The target was a nitroreductase from Chloroflexota.

Target sequence: MHKREDAYILTQQSRWWQRLVKRIGATDGGAWLFSHTIHRIDTPILRLTQGRYSLTELLSGLPVVTLTAIGAKSGQPRAVPLVALPNGNGMVLIASSFGRSRHPAWYYNLRANPQAMLTFDGQTRLYIAREAEGAEREKYWQLAIERYIGFAGYQERAGHRRIPVMLLTPV

Starting nanobody, numbered sequentially: QVQLQESGGGLVQAGGSLRLSCVASGRTYGLNSQVWFRQAPGKERKFVAAILLGSPFYAESVKGRFTISRDNAKNTVHLQMNSLKPEDTAVYYCHSFDSEDLRQYWGKGTQVTVSS

In silico complex, binder last:
Amino acid sequence: MHKREDAYILTQQSRWWQRLVKRIGATDGGAWLFSHTIHRIDTPILRLTQGRYSLTELLSGLPVVTLTAIGAKSGQPRAVPLVALPNGNGMVLIASSFGRSRHPAWYYNLRANPQAMLTFDGQTRLYIAREAEGAEREKYWQLAIERYIGFAGYQERAGHRRIPVMLLTPV
Amino acid sequence: QVQLQESGGGLVQAGGSLRLSCVASGRTYGLNSQVWFRQAPGKERKFVAAILLGSPFYAESVKGRFTISRDNAKNTVHLQMNSLKPEDTAVYYCHSFDSEDLRQYWGKGTQVTVSS
């Protein structure tokens, strides 16, 4: 099972301009632009198209979904666009924050309430999240950087913060 | 610890309406969510509607036609299904997640059949 899921992640191909965009996005300036583009431009596109289209996904080839989780402090739904890596019938989310020093709010929200919605390809589905640990975390981390080397750069920028890897299983 | 029971299914003509209910019993204090799923014959189970900590969510295929609500009597969730179509034919399941024991609970399902 894991070998087939790993192969699925690895078989996602990028077009030549998507590879270029990913290389630019791995730089410090590109990461800044990437983080603001996904937040400002993709949020309305994803909302209006039910996760069918994303400018970030078009340009980079990295899958983008909308995660809706319940805010740990507010108790209200919080929707955020983010890169999700398919893993069998589930998803792998990397809590990179583009290398910033603190974990993203959605990580804490999932820790507090592990049920969340993912919206992509015109569908909204319920998932339950867990944090990968030890060898499992390292396996999915390595697969993630094979898909997008920018994650390794984000780890360097994050300093001593070990970037969490979240595994989401559909209900 | 928690038991969920659906009711309100049946046969209805296209364009008609049905109201499903899901009653939770047992230790219900830790339940954060109540969710409806449906499963058509030969297909995988799909999300229909949810209340997560009081906020409603809908699958796109039912948005504007279905309304999920929580009864003031607590521990009962309703699914008002209007403008029913034959593709809404399925067994409808109630689901809850208990944040204290981290367990999922399922009802046994109620059949909804929409004739053309």
């Amino acid at each position: 099972m894991h070998k087939r899921e790993d192969a699925y992640i690895l078989t996602q191909q990028s077009r030549w301009w998507q590879r270029l965009v990913k290389r630019i996005g791995a730089t410090d300036g590109g990461a800044w632009l990437f983080s603001h583009t996904i937040h400002r431009i993709d949020t309305p596109i994803l909302r209006l198209t039910q996760g069918r289209y994303s400018l970030t996904e078009l340009l980079s080839g990295l899958p983008v979904v909308t995660l809706t989780a319940i805010g740990a402090k507010s108790g209200q739904p919080r929707a955020v666009p983010l890169v999700a890596l398919p893993n069998g019938n589930g998803m792998v989310l990397i809590a990179s924050s583009f290398g910033r020093s603190r974990h993203p709010a959605w990580y804490y929200n999932l820790r507090a309430n592990p049920q969340a919605m993912l919206t992509f390809d015109g569908q909204t589905r319920l998932y339950i999240a867990r944090e990968a640990e030890g060898a499992e975390r390292e396996k999915y981390w390595q697969l993630a950087i094979e898909r997008y080397i920018g994650f390794a750069g984000y780890q360097e920028r994050a300093g001593h913060r070990r970037i969490p890897v979240m595994l989401l299983t559909p209900v | 610890q928690v038991q969920l029971q659906e009711s309100g299914g049946g046969l209805v003509q296209a364009g008609g309406s049905l109201r499903l209910s899901c009653v939770a019993s047992g230790r219900t204090y830790g339940l954060n969510s109540q969710v409806w799923f449906r499963q058509a014959p030969g297909k995988e189970r799909k999300f229909v509607a949810a209340i997560l900590l009081g906020s409603p969510f809908y699958a796109e295929s039912v948005k504007g036609r279905f309304t999920i609500s929580r009864d003031n009597a607590k521990n009962t969730v309703h699914l008002q299904m209007n403008s029913l179509k034959p593709e809404d034919t399925a067994v409808y399941y109630c689901h809850s997640f208990d944040s204290e024991d981290l367990r999922q609970y399922w009802g046994k399902g109620t059949q909804v059949t929409v004739s053309s």

All structures and effects described here were computed, and none was measured experimentally.

The first round made the swap p.Gly54Asn in the binder's CDR2, and predicted affinity increased. Neither glycine nor asparagine kept a steady hold on the target, so the contacts did not explain the gain. This variant became the reference, the design on which further swaps were made and judged.

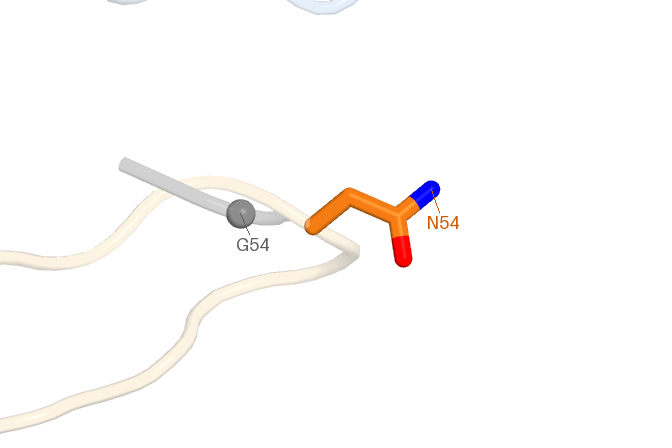
The p.Gly54Asn site, with the old side chain gray and the new one orange; target residues, blue in close-ups, are too distant to appear here. Each close-up shows one of several predicted models, with close polar atoms joined by dashes; the text goes by what most predictions agree on, which may be fewer bonds.

Next, p.Ala50Tyr in CDR2 ranked far worse than the reference and was dropped. The alanine had only grazed Met117, on a target strand, and with tyrosine the binder could not be placed reliably. A space that accommodated a methyl group may have been too tight for an aromatic ring.

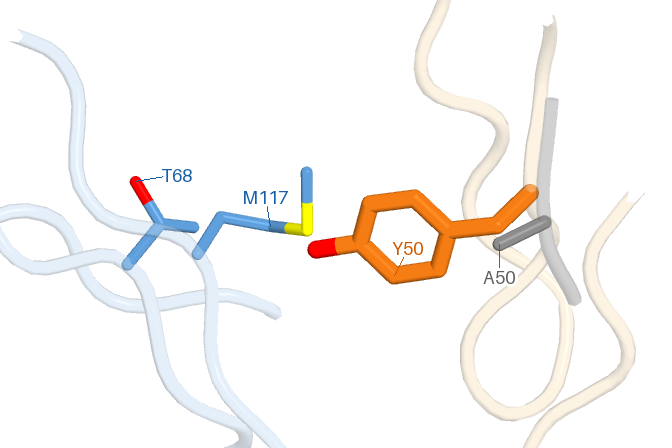
The p.Ala50Tyr swap beside target Thr68 and Met117.

Pairing p.Leu52Ile in CDR2 with p.Leu102Arg in CDR3 was predicted to improve binding greatly. Leu52 had rested against target Ile70 and Gln115, whereas isoleucine lightly brushed these along with Asn113, Met117 and Leu126. Binder Leu102 had lacked a steady partner, but arginine, long and rich in hydrogen-bond donors, reached the backbone of target Ala129. That bond was a plausible source of the gain, although neither swap was tested alone. Both were carried forward.

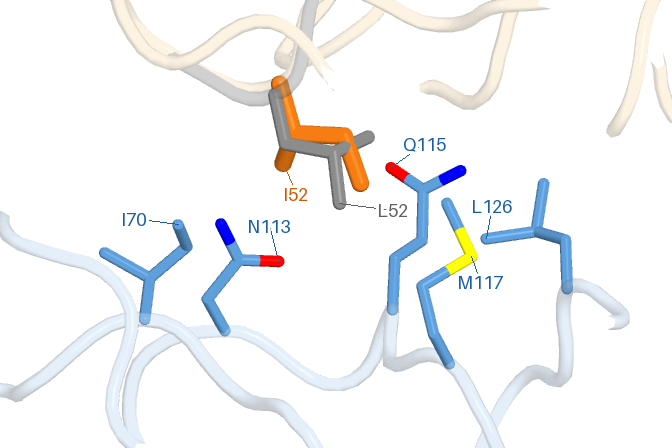
The p.Leu52Ile swap among target Ile70, Asn113, Gln115, Met117 and Leu126.

The fourth round combined p.Tyr29Ser in CDR1, p.Ile52Leu and p.Leu53Gly in CDR2, and p.Phe97Tyr in CDR3, and it underperformed in silico. Position 29 had no stable contact in either form. Leu52 lay against target Ile70 and Met117, while Gly53, stripped of the side chain that had covered Ile70, only skimmed that residue and Gly75. Tyr97 kept the phenylalanine's partners. Elsewhere, binder Phe57 exchanged target Ile70 for Thr68, and Arg102 lost its bond to target Ala129. Thinner nonpolar cover of Ile70 may have contributed, and the reference stood.

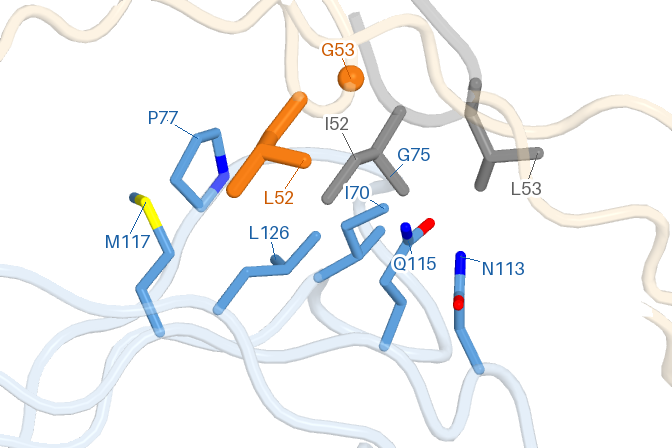
The p.Ile52Leu and p.Leu53Gly swaps, with target residues including Ile70, Gly75 and Met117.

For p.Ala50Lys, p.Ile52Ala and p.Ser55Val in CDR2, together with p.Gln104Ile in CDR3, the predicted effect was strongly negative. No trustworthy complex emerged, and the set was discarded. In the reference, Ser55 had met target Pro77, and Gln104 had lain along target Ile128. A long, charged lysine beside target Met117 could have been crowded, as suspected for tyrosine, but its effect could not be separated from the others.

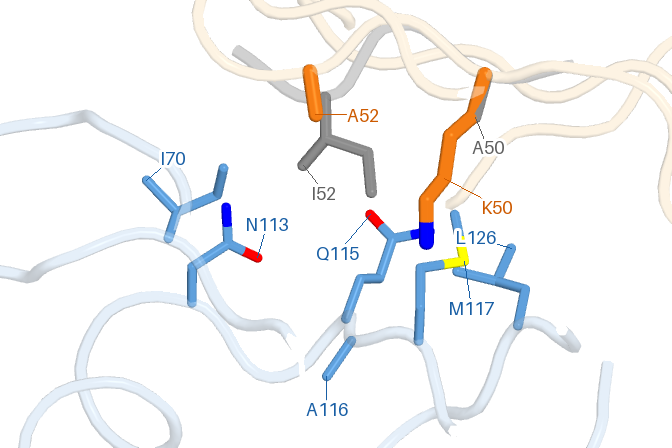
The p.Ile52Ala and p.Ala50Lys swaps, overlaid on the reference pose near target Ile70, Gln115 and Met117.

With p.Ser33Met in CDR1, p.Ser55Leu and p.Phe57Gly in CDR2, and p.Arg102Gln in CDR3, predicted affinity decreased sharply. The swaps removed the hydroxyl of Ser33, a hydrogen-bond partner of target Gln115, the ring that spanned target Ile70, Pro77 and Met117, and the arginine that reached Ala129. They also added bulk beside target Pro77. Any of these could have left the binding mode as uncertain as it proved, and none was kept.

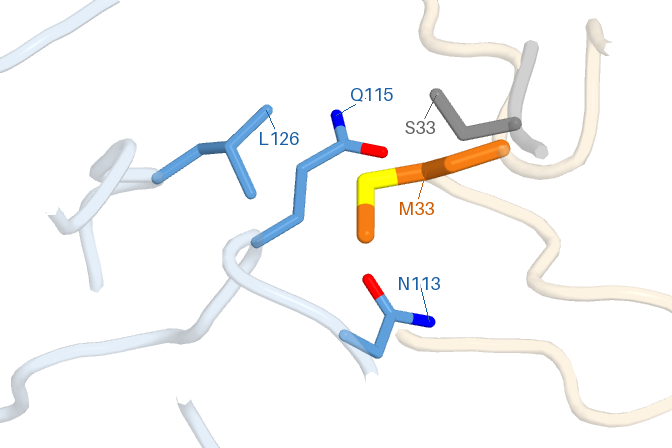
The p.Ser33Met swap, overlaid on the reference pose with target Asn113, Gln115 and Leu126.

Tested alone, p.Ser33Thr ranked worse. Threonine preserved the hydrogen bond to target Gln115 and also pressed against that residue. Since it differs from serine only by a methyl group, the extra bulk may have strained a closely fitted polar contact. More contact did not mean a better fit, and serine stayed.

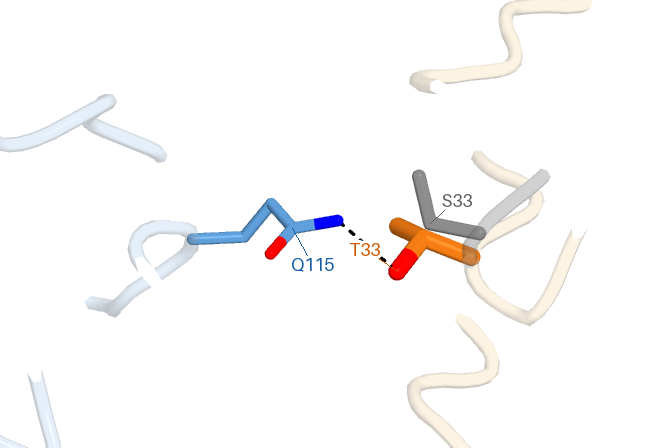
The p.Ser33Thr swap next to target Gln115.

Round eight joined p.Gln34Met in CDR1 to p.Ile52Leu, p.Leu53Gly and p.Phe97Tyr, a combination predicted to impair binding. Neither residue at position 34 engaged the target steadily. Leu52 settled on target Met117, Gly53 made only glancing contact with Ile70 and Gly75, and Tyr97 remained on Pro114, Gln115 and Ile128. Binder Phe57 again traded target Ile70 for Thr68, while binder Glu60 and Arg102 let go of target Gln50 and Ala129, respectively. The resemblance to round four implicated the shared swaps without singling one out, and the reference was retained.

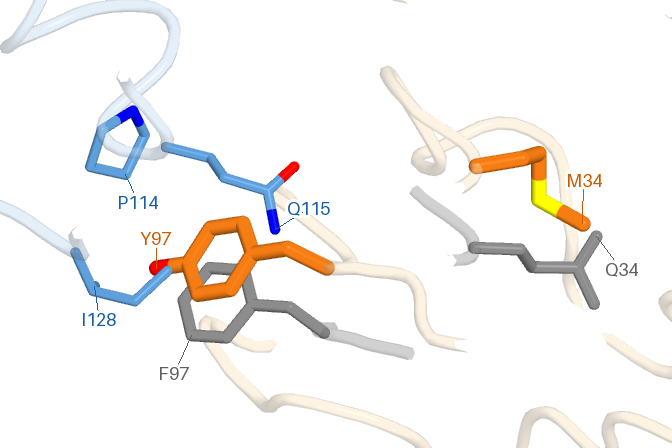
The p.Phe97Tyr and p.Gln34Met swaps, with target Pro114, Gln115 and Ile128.

The single CDR3 swap p.Ser99Asn left predicted affinity essentially unchanged. Serine had no lasting partner, whereas the longer asparagine hydrogen-bonded to the backbone of target Ala112, in a helix, and leaned on Pro114. The cost of taking an amide out of water may have offset these contacts. The swap was not adopted in this round.

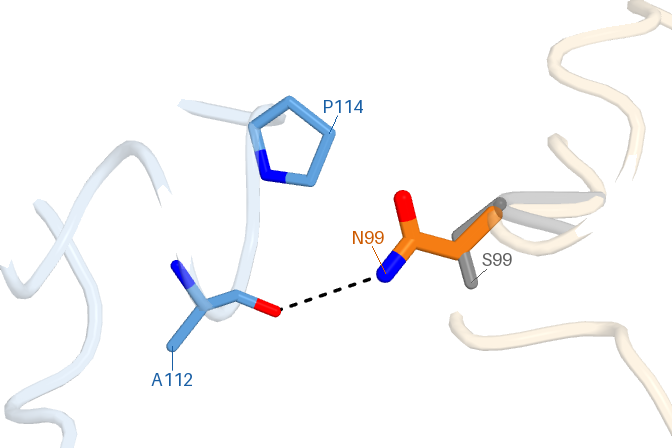
The p.Ser99Asn swap beside target Ala112 and Pro114.

A variant carrying p.Phe57Tyr in CDR2 and p.His95Asp, p.Phe97Met and p.Gln104Glu in CDR3 underperformed badly in silico. It had no dependable placement and was set aside. His95 and Gln104 had touched target Val171 and Ile128, respectively, whose hydrocarbon side chains offer a carboxylate nothing in return for lost water. That mismatch was one possible cause, alongside the loss of the ring at binder position 97 and the added hydroxyl at 57.

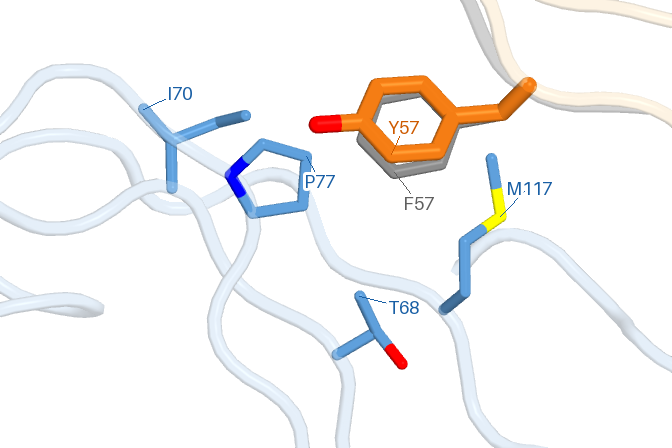
The p.Phe57Tyr swap, overlaid on the reference pose with target Thr68, Ile70, Pro77 and Met117.

The CDR3 pair p.Phe97Gln and p.Arg102Glu had a large negative predicted effect. Glutamine put a flexible polar group where a ring had covered target Pro114, Gln115 and Ile128. Glutamate reversed the charge at position 102, and its side chain could not donate a hydrogen bond to the backbone of target Ala129. With no credible complex to inspect, the loss could not be apportioned, and both swaps were rejected.

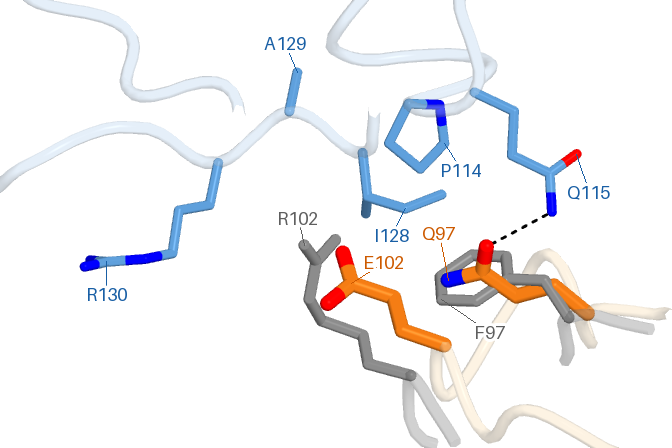
The p.Phe97Gln and p.Arg102Glu swaps, with target Pro114, Gln115, Ile128, Ala129 and Arg130.

Round twelve introduced p.Val35Phe in CDR1 along with p.Ser55Phe, p.Phe57Ser and p.Phe97Leu, and ranked far worse. Rings replaced the small residues that had met target Leu126 and Pro77, while the existing rings over target Met117 and Ile128 disappeared. This may have crowded some sites and hollowed out others, though the binder's position was too uncertain to tell. The reference remained in place.

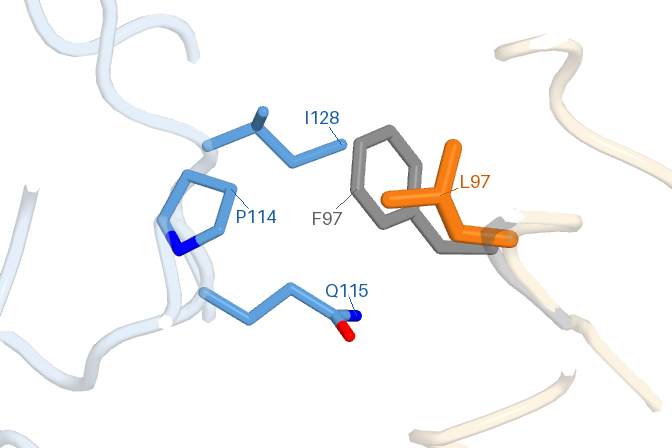
The p.Phe97Leu swap, overlaid on the reference pose with target Pro114, Gln115 and Ile128.

Within CDR2, p.Ile52Val plus p.Ser55Tyr was predicted to impair binding severely. Valine sat against target Ile70 but lacked isoleucine's wider spread of light contacts. Tyrosine extended beyond serine's partner, target Pro77, to Gly75 and Gln76. The contacts alone did not explain so large a loss, although shortening one side chain while enlarging the other might have seated the loop less well. Neither was kept.

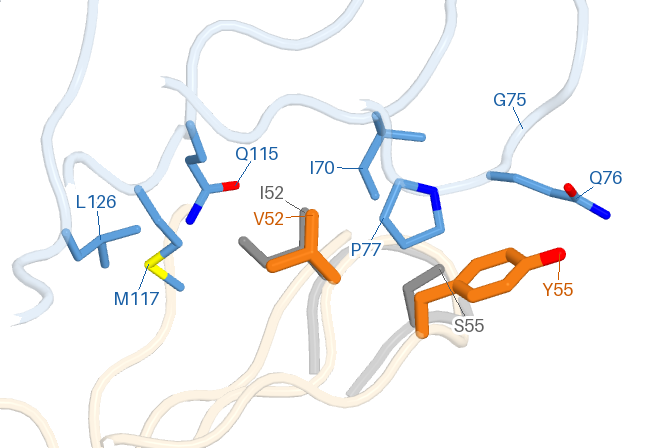
The p.Ser55Tyr and p.Ile52Val swaps, with target residues including Ile70, Gly75, Gln76 and Pro77.

Combining p.Leu53Val, p.Ser55Ala and p.Pro56Ile in CDR2 with p.Ser99Asn gave a design that outperformed the reference in silico. Val53 and Ala55 maintained the contacts with target Ile70 and Pro77 using compact nonpolar side chains, position 56 still had no steady partner, and Asn99 bonded to the backbone of target Ala112. Target Gln115 gained a hydrogen bond with binder Asn32 and closer contact with Ile52. Binder Phe57 reached target Thr68, while Arg102 gave up its bond to target Ala129. Because p.Ser99Asn alone had been neutral, the CDR2 swaps probably contributed, perhaps by letting the loop resettle. All four entered the reference.

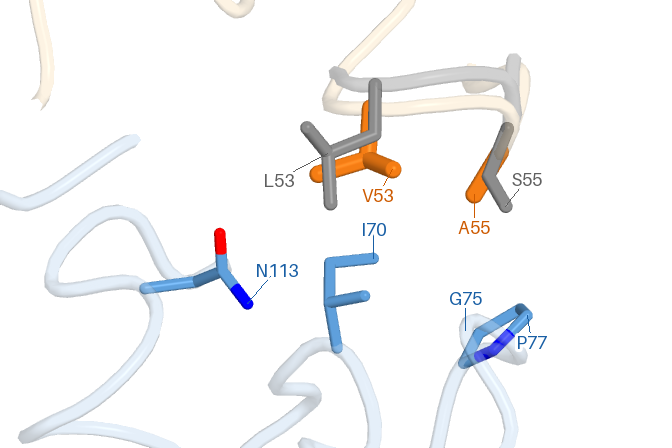
The p.Ser55Ala and p.Leu53Val swaps, with target Ile70, Gly75, Pro77 and Asn113.

When p.Asn32Thr in CDR1 accompanied p.Ile52Ser, p.Ala55Val and p.Arg102Met, predicted affinity decreased steeply. Asn32 had hydrogen-bonded to target Asn113 and Gln115, Ile52 had fitted against Ile70 and Gln115, and Ala55 against Pro77. Arg102 had bonded to the backbone of target Arg111 while lying on Pro114. Methionine could not replace arginine as a donor, nor serine supply isoleucine's nonpolar surface, but no single cause was isolated. The variant yielded no convincing complex and was dropped.

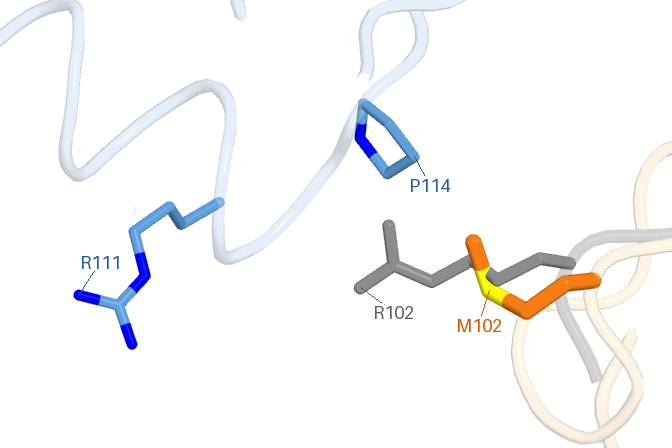
The p.Arg102Met swap, overlaid on the reference pose with target Arg111 and Pro114.

The best design overall came from round fourteen and carried p.Leu52Ile, p.Leu53Val, p.Gly54Asn, p.Ser55Ala, p.Pro56Ile, p.Ser99Asn and p.Leu102Arg. It ranked far better than the starting nanobody, and its interface was modelled with confidence.

Final sequence: QVQLQESGGGLVQAGGSLRLSCVASGRTYGLNSQVWFRQAPGKERKFVAAIIVNAIFYAESVKGRFTISRDNAKNTVHLQMNSLKPEDTAVYYCHSFDNEDRRQYWGKGTQVTVSS

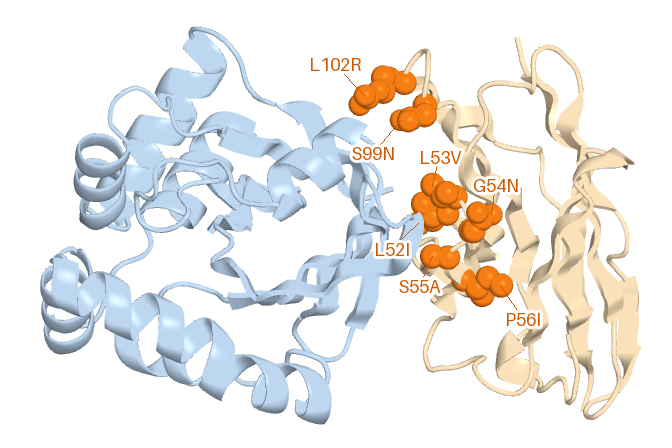
The final complex, with the target pale blue, the binder pale orange and side chains that differ from the start as orange spheres.

The predictions favored a binder that covered the target's strands with closely fitted nonpolar side chains. Binder Phe57 lay over target Thr68, Ile70 and Met117, and Phe97 over target Pro114, Gln115 and Ile128. Branched aliphatic residues at binder positions 52 and 53 suited target Ile70, while small ones at 50 and 55 suited target Met117 and Pro77. Binder Val35, His95 and Gln104 met target Leu126, Val171 and Ile128, supported by the framework residues Phe37, Phe47, Glu60 and Trp106, which were never varied.

For polar recognition, the predictions favored binder Asn32 and Ser33 around target Gln115, and an arginine at 102 able to reach the target backbone. They disfavored tyrosine at 50 and even threonine at 33. On the less direct evidence of combined swaps, they also disfavored bulk at 55, glycine at 53, loss of the ring at 57 or 97, and acidic residues at 95, 102 or 104.